# Designing a minibinder for the Rv0792c HTH domain

The target is the gntR-type HTH domain of the transcriptional regulator Rv0792c from Mycobacterium tuberculosis.

Target sequence: VPASTQLAEALKAQIIQQRLPRGGRLPSERELIDRSGLSRVTVRAAVGMLQRQGWLVRRQGLGTFVADP

Starting binder sequence: MSRLEEFEEMLREELAEELSGAEGDEFIDRLLERLRDKIAARLDEVVEIFMAEEPGLSEREAIRRYVDNFIDGDLMEEATEEEQEFLERKAAQQ

Predicted starting complex, target first:
Amino acid sequence: VPASTQLAEALKAQIIQQRLPRGGRLPSERELIDRSGLSRVTVRAAVGMLQRQGWLVRRQGLGTFVADP
Amino acid sequence: MSRLEEFEEMLREELAEELSGAEGDEFIDRLLERLRDKIAARLDEVVEIFMAEEPGLSEREAIRRYVDNFIDGDLMEEATEEEQEFLERKAAQQ
Repeated sequence: VPASTQLAEALKAQIIQQRLPRGGRLPSERELIDRSGLSRVTVRAAVGMLQRQGWLVRRQGLGTFVADP
Repeated sequence: MSRLEEFEEMLREELAEELSGAEGDEFIDRLLERLRDKIAARLDEVVEIFMAEEPGLSEREAIRRYVDNFIDGDLMEEATEEEQEFLERKAAQQ
């Protein structure tokens, strides 16, 4: 399983468990890299997957947030 | 040093790590010149939002967060097709 898919699933699990609450701010890519030890390319791919799937929304200037439908 | 100068210094440092060499320096100069007014127009608002959200957050730390968010996605949204192609080409060389 690709590392980006593994990270995406880990983040999704945190959202489901409400450790990343709805409407809450996702850590920046820099923070995710620091915490995971993964490359920026890998982290960006993981975040991008969740954005395309509707789990995350980006607010220009302010960051990436957990979607709150 | 103004907030804008500090933002641009941080952004240049981050982009230079990925876009080394004279070609990268020239690209960064042109990109910053093109986006400077747009960045400046939002800079104070974003910084104040971050500092209000987190008591004790320094101005420098707030600017850093805006730089990080800019790199995370805003840059590609504001980039022209030519700029996107340059960035993608440089990323592929890594």

All structures and binding outcomes here are computed predictions, and none has been measured.

## The target's R25 and L62, and the binder's outer helices

The binder's F50 rests against target R25 and L62, and its Y66 against target G61. Is binding diminished by F to L at position 50 with Y to F at position 66?

Yes, predicted binding is diminished. L50 keeps target L62 but loses R25, while F66 still meets target G61. The salt bridge from binder E53 to target R25 also goes. The smaller leucine may cover this patch less well, though either substitution could be responsible.

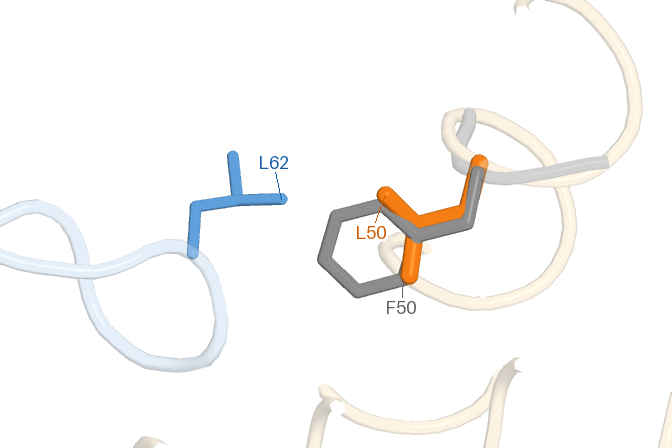
F to L at position 50 beside target L62, with the old binder laid onto the new pose, the old side chain gray, the new one orange and the target blue. These views use one predicted model apiece and draw its polar contacts as dashes; the text goes by what most predictions agree on, which may be fewer bonds.

Binder E17 and A91 have no lasting contact with the target. Would ordering E to R at position 17 with A to Y at position 91 give you a better binder?

No, an equivalent binder is predicted, so the start remains the running best. Y91 lies against target R44, while R17 brings a positive charge near target R30. Added packing and repulsion may offset each other.

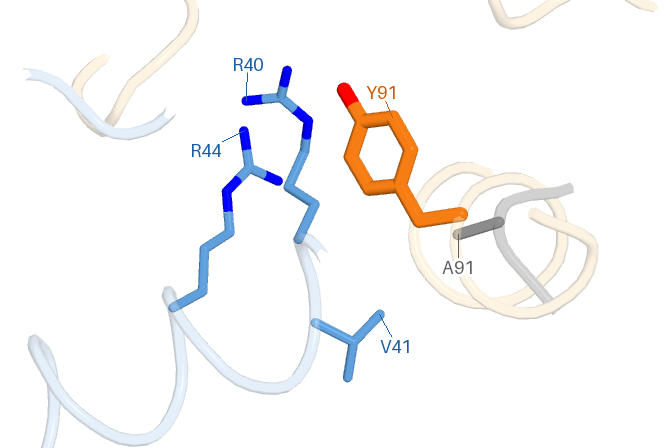
A to Y at position 91 with target R40, V41 and R44, the old binder overlaid on the new pose.

Binder E53 forms a salt bridge with target R25. Binder D72 forms one with target R40 and hydrogen-bonds to the backbone of target E29, despite their like charges. Would E to H at position 53 with D to I at position 72 help or hurt the interaction?

They are predicted to hurt. No reliable pose emerges, so new contacts cannot be described. Removing acids that pair with target arginines is a plausible cause.

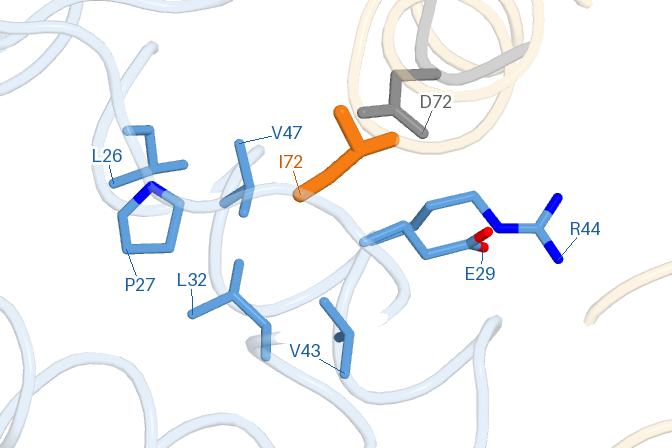
D to I at position 72, with target residues including E29, V43 and R44.

Binder S2 sits in a loop with no regular target contact. For binding, is S to E at position 2 one to keep or toss?

Toss; predicted binding worsens. E2 also finds no steady partner. Binder E14 loses its salt bridge to target R30 and binder F50 leaves target R25, but the contacts do not explain how this substitution acts.

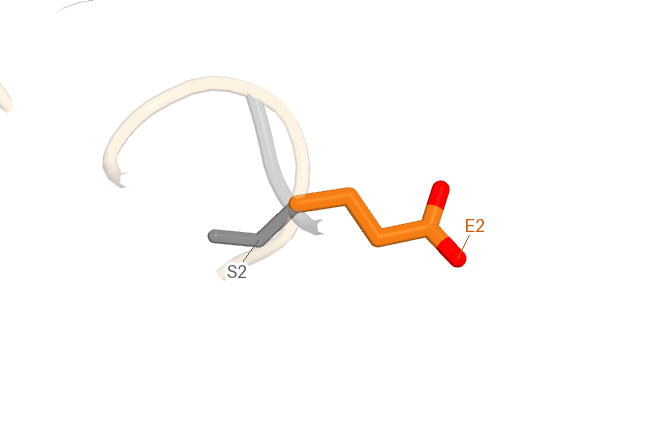
S to E at position 2, the old binder overlaid on the new pose, with no target residue near enough to draw.

Binder F50 covers target R25 and L62, while binder D72 holds target E29 and R40. Is binding diminished by F to Q at position 50 with D to Y at position 72?

Yes, it is expected to be weaker. Q50 trades its packing for a hydrogen bond to the backbone of target G61. Y72 leans on target E29 and R40 without the aspartate's hydrogen bond or salt bridge, for which packing is probably a poor replacement.

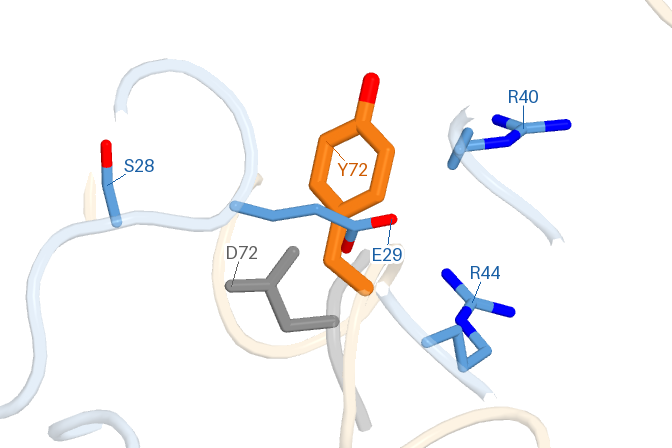
D to Y at position 72 among target S28, E29, R40 and R44.

Binder E17, in helix 1, and E85 and A91, in helix 4, lack steady target contacts. Would ordering E to R at position 17, E to R at position 85 and A to Y at position 91 give you a better binder?

Yes, a better binder is predicted, and it becomes the running best. Y91 grazes target R44, neither new arginine settles on the target, and binder D68 gains packing against target S28. Only R85 separates this design from the earlier pairing of R17 and Y91, so it appears to tip the balance, though the contacts do not show why.

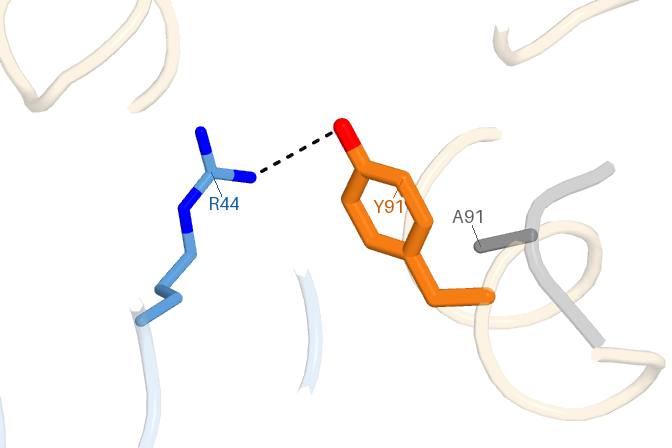
A to Y at position 91 beside target R44.

Binder I49, in helix 2, sits against target L62. Would I to T at position 49 help or hurt?

It helps predicted binding, and T49 joins the running best. Threonine still meets target L62, so the contacts offer no clear explanation. A smaller, more polar side chain may suit a position that is perhaps partly exposed to water.

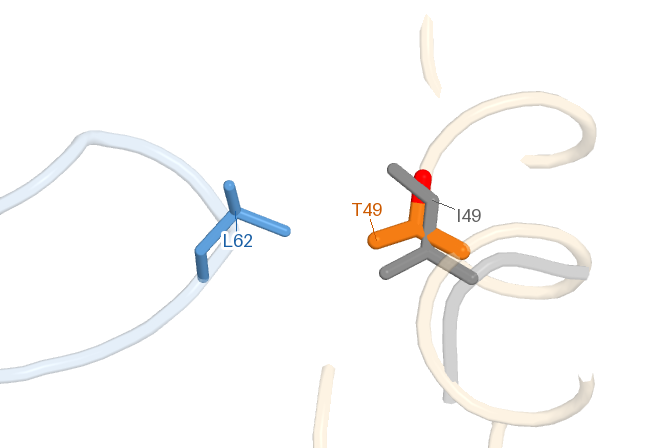
I to T at position 49 beside target L62.

## Binder helix 3 and the target's R30 and R40

In the running best, D72 pairs with target R40, hydrogen-bonds to the backbone of target E29, and uses its own backbone to bond to target R58. Should you keep or toss D to Q at position 72?

Toss; predicted binding worsens greatly. Q72 keeps the bond to target E29 but loses those to R40 and R58. The salt bridges from binder E18 to target R40 and from binder D68 to target R30 also disappear. This lone substitution suggests that the short, charged aspartate steadies a wider network.

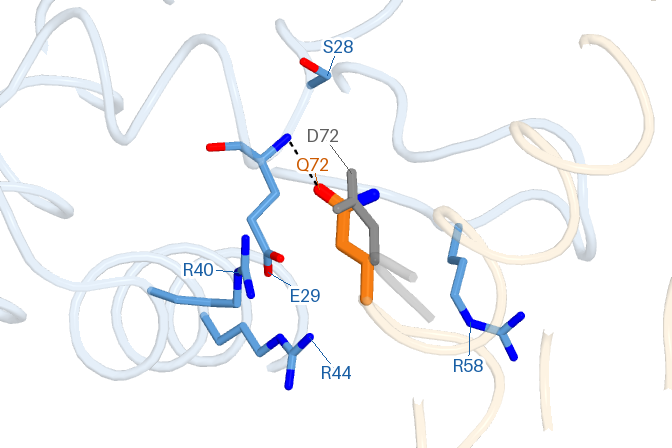
D to Q at position 72 with target E29, R40, R44 and R58.

Binder F50 touches target R25 and L62, binder D68 meets target S28 and pairs with R30, and binder Y91 brushes target V41 and R44. Is binding diminished by F to H at position 50, D to E at position 68 and Y to F at position 91?

Yes, computed binding is greatly diminished. H50 keeps target L62 and bonds to the G61 backbone, and F91 rests on target R40. E68 loses steady contact despite retaining its charge. Its extra length may spoil the fit, though the substitutions are not tested separately.

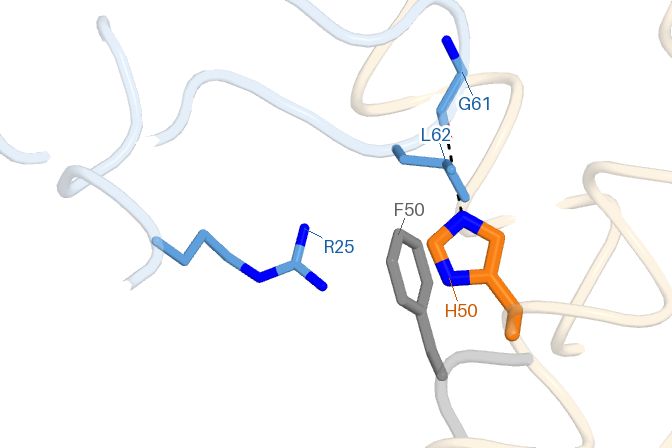
F to H at position 50 with target R25, G61 and L62.

Binder D68 pairs with target R30, and the backbone of binder I71 bonds to target R44. Would ordering D to Q at position 68 with I to E at position 71 give you a better binder?

No, a far worse one is predicted. E71 preserves the backbone bond, but Q68 only skims target R30, and binder D72 loses its salt bridge to target R40. Neutralizing position 68, adding an acid beside binder D72, or both may unsettle the charge pairing.

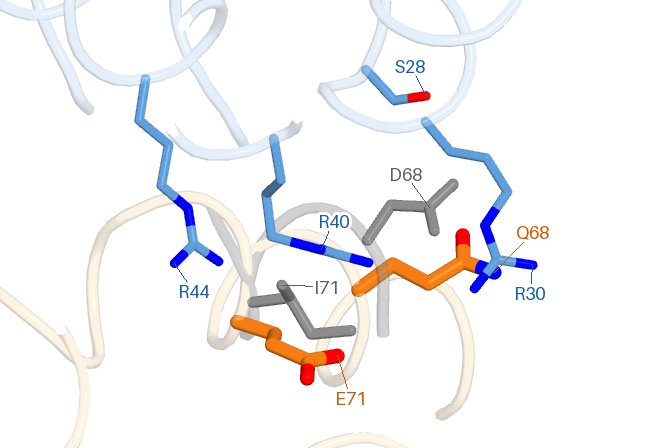
I to E at position 71 and D to Q at position 68 with target S28, R30, R40 and R44.

Binder E14 lightly touches target R30 and R40, binder Y66 covers target G61, and binder D68 engages target S28 and R30. Would E to D at position 14, Y to L at position 66 and D to E at position 68 help or hurt?

They hurt the modelled interaction badly. L66 still reaches target G61, but neither D14 nor E68 holds a contact, and binder D72 loses its bonds to target R40 and R58. This again suggests that the length of an acid matters alongside its charge.

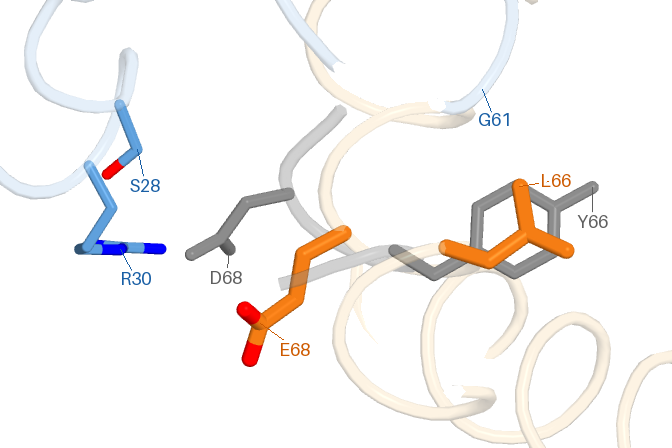
D to E at position 68 and Y to L at position 66 with target S28, R30 and G61.

## The target's R58 to G63 turn and the R40 patch

Binder F50 lies against target R25 and L62. Binder D74 touches target Q60 and bonds to the G61 backbone. Should you keep or toss F to M at position 50 with D to T at position 74?

Keep; predicted binding improves, and both enter the running best. M50 nestles against target L62, while T74 hardly reaches target Q60. Binder E53 switches its salt bridge from target R25 to R59, and binder R65 settles against target R25 despite their like charges. The pair may let the binder seat better around the turn.

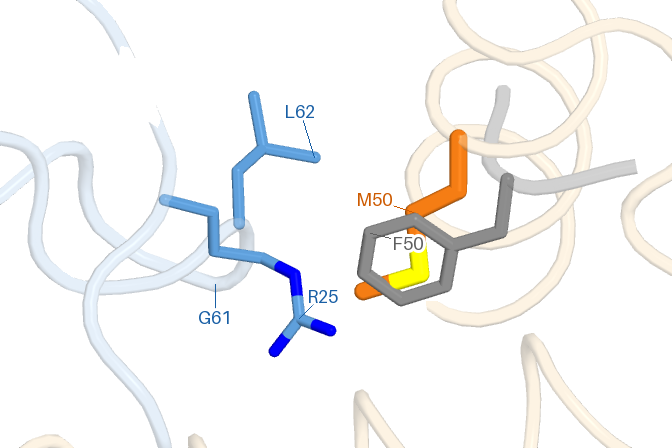
F to M at position 50 with target R25, G61 and L62.

Binder E18 forms a salt bridge with target R40, and binder Y66 covers target G61. Is binding diminished by E to W at position 18 with Y to S at position 66?

Yes, predicted binding falls. W18 lies along target R40 but cannot pair with its charge, and binder D72 loses its bridge to that arginine too. S66 has no steady contact, probably because serine is too short.

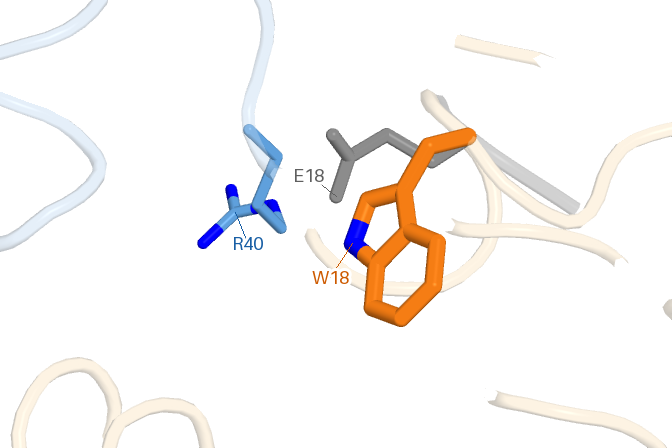
E to W at position 18 beside target R40.

Binder M50, Y66 and Y91 now rest on target L62, G61 and R40, respectively. Would ordering M to F at position 50, Y to F at position 66 and Y to A at position 91 give you a better binder?

No, it is expected to be much worse. F50 and F66 keep the same partners, but A91 only grazes target V41. Binder T49 leaves target L62, and binder E53 loses its bridge to target R59. Several lost contacts may add up.

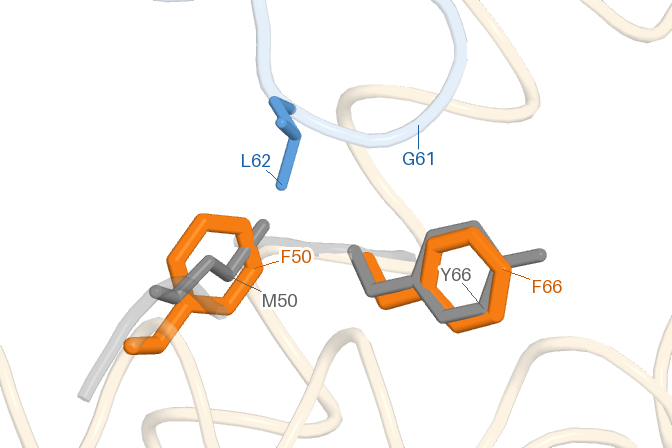
M to F at position 50 and Y to F at position 66 beside target G61 and L62.

Binder M50 touches target L62, binder N69 hydrogen-bonds to the backbone of target G61 and L62, and binder D72 holds target E29 and R40. Would M to I at position 50, N to G at position 69 and D to N at position 72 help or hurt?

They are predicted to hurt severely, leaving the binder's placement uncertain. Glycine removes the bonding side chain and may loosen helix 3, while asparagine removes the charge facing target R40.

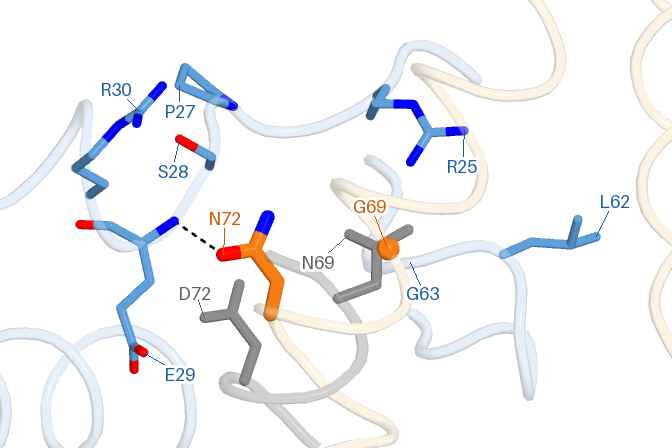
D to N at position 72 and N to G at position 69, with target residues including E29, L62 and G63.

Binder T49 meets target L62, binder Y66 covers target G61, and binder M76 brushes target R44. Should you keep or toss T to V at position 49, Y to H at position 66 and M to E at position 76?

Toss; computed binding worsens sharply. V49 retains target L62, H66 makes only glancing contact with target G61, and E76 has no steady partner. Thinner packing may contribute, but these modest changes do not explain so large a drop.

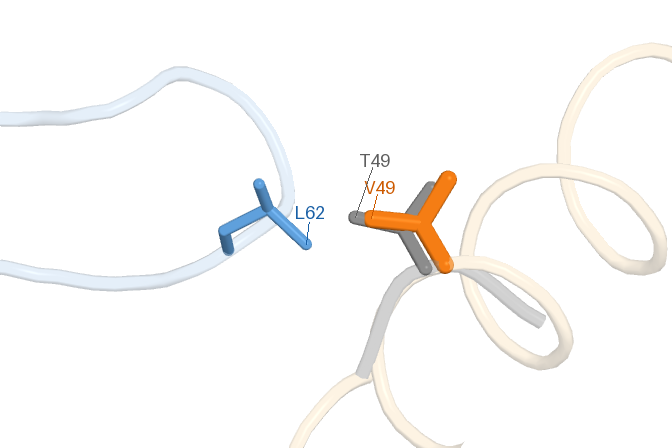
T to V at position 49 beside target L62.

Binder D44 has no regular target contact, whereas binder D72 bonds to target E29 and R40. Is binding diminished by D to E at position 44 with D to L at position 72?

Yes, predicted binding drops steeply, and no trustworthy pose remains. The leucine is the likelier cause, since its side chain can form neither a hydrogen bond nor a salt bridge.

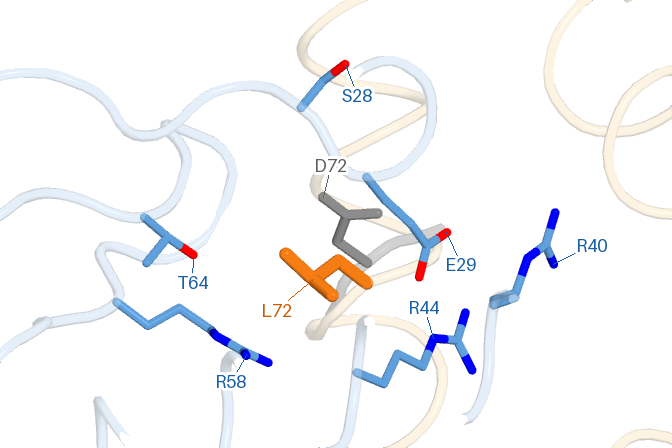
D to L at position 72, with target residues including E29, R40 and R58.

Binder V46 just reaches target G61 and L62. Would ordering V to W at position 46 give you a better binder?

No, a far worse binder is predicted. W46 presses against target L62, but binder T49 and M50 lose their hold on it, and the bridge from binder E53 to target R59 breaks. The bulky ring probably props helix 2 away from the target.

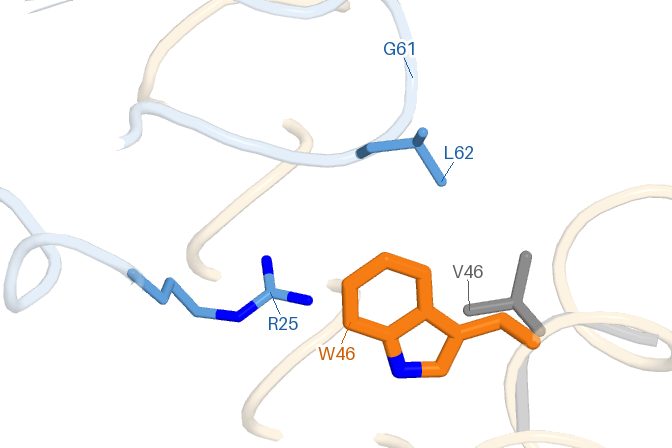
V to W at position 46 with target R25, G61 and L62, the old binder overlaid on the new pose.

## The whole interface

The best design overall is the one that adds M50 and T74 to the earlier R17, T49, R85 and Y91. It is predicted to bind far better than the start, with a confidently modelled interface.

Final binder sequence: MSRLEEFEEMLREELARELSGAEGDEFIDRLLERLRDKIAARLDEVVETMMAEEPGLSEREAIRRYVDNFIDGTLMEEATEEEQRFLERKYAQQ

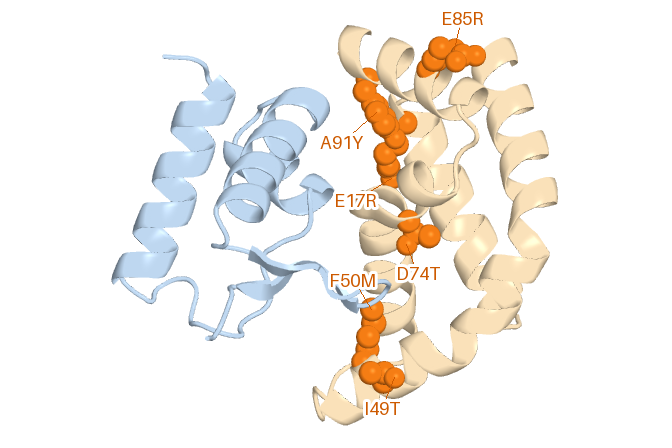
The final complex, with the target pale blue, the binder pale orange and the side chains that differ from the start as orange spheres.

The predictions favor well-placed acids facing this target's arginines: binder D72 and E18 at target R40, binder D68 at target R30, and binder E53 at target R59. The case for aspartate at position 72 is strongest, as every design replacing it fares worse, including a single substitution. Position 68 also seems to need aspartate, though it is only changed in combinations.

Around target G61 and L62, the favored design offers backbone-binding N69, aromatic Y66, small, polar T49 and flexible M50. Of these, only T49 is tested alone. Binder Y91 adds packing against target R40, and the backbone of binder I71 bonds to target R44.

The predictions argue against neutralizing or lengthening the aspartates at binder positions 68 and 72, against tryptophan's bulk at position 46 and, less certainly, against replacing binder Y66 or N69.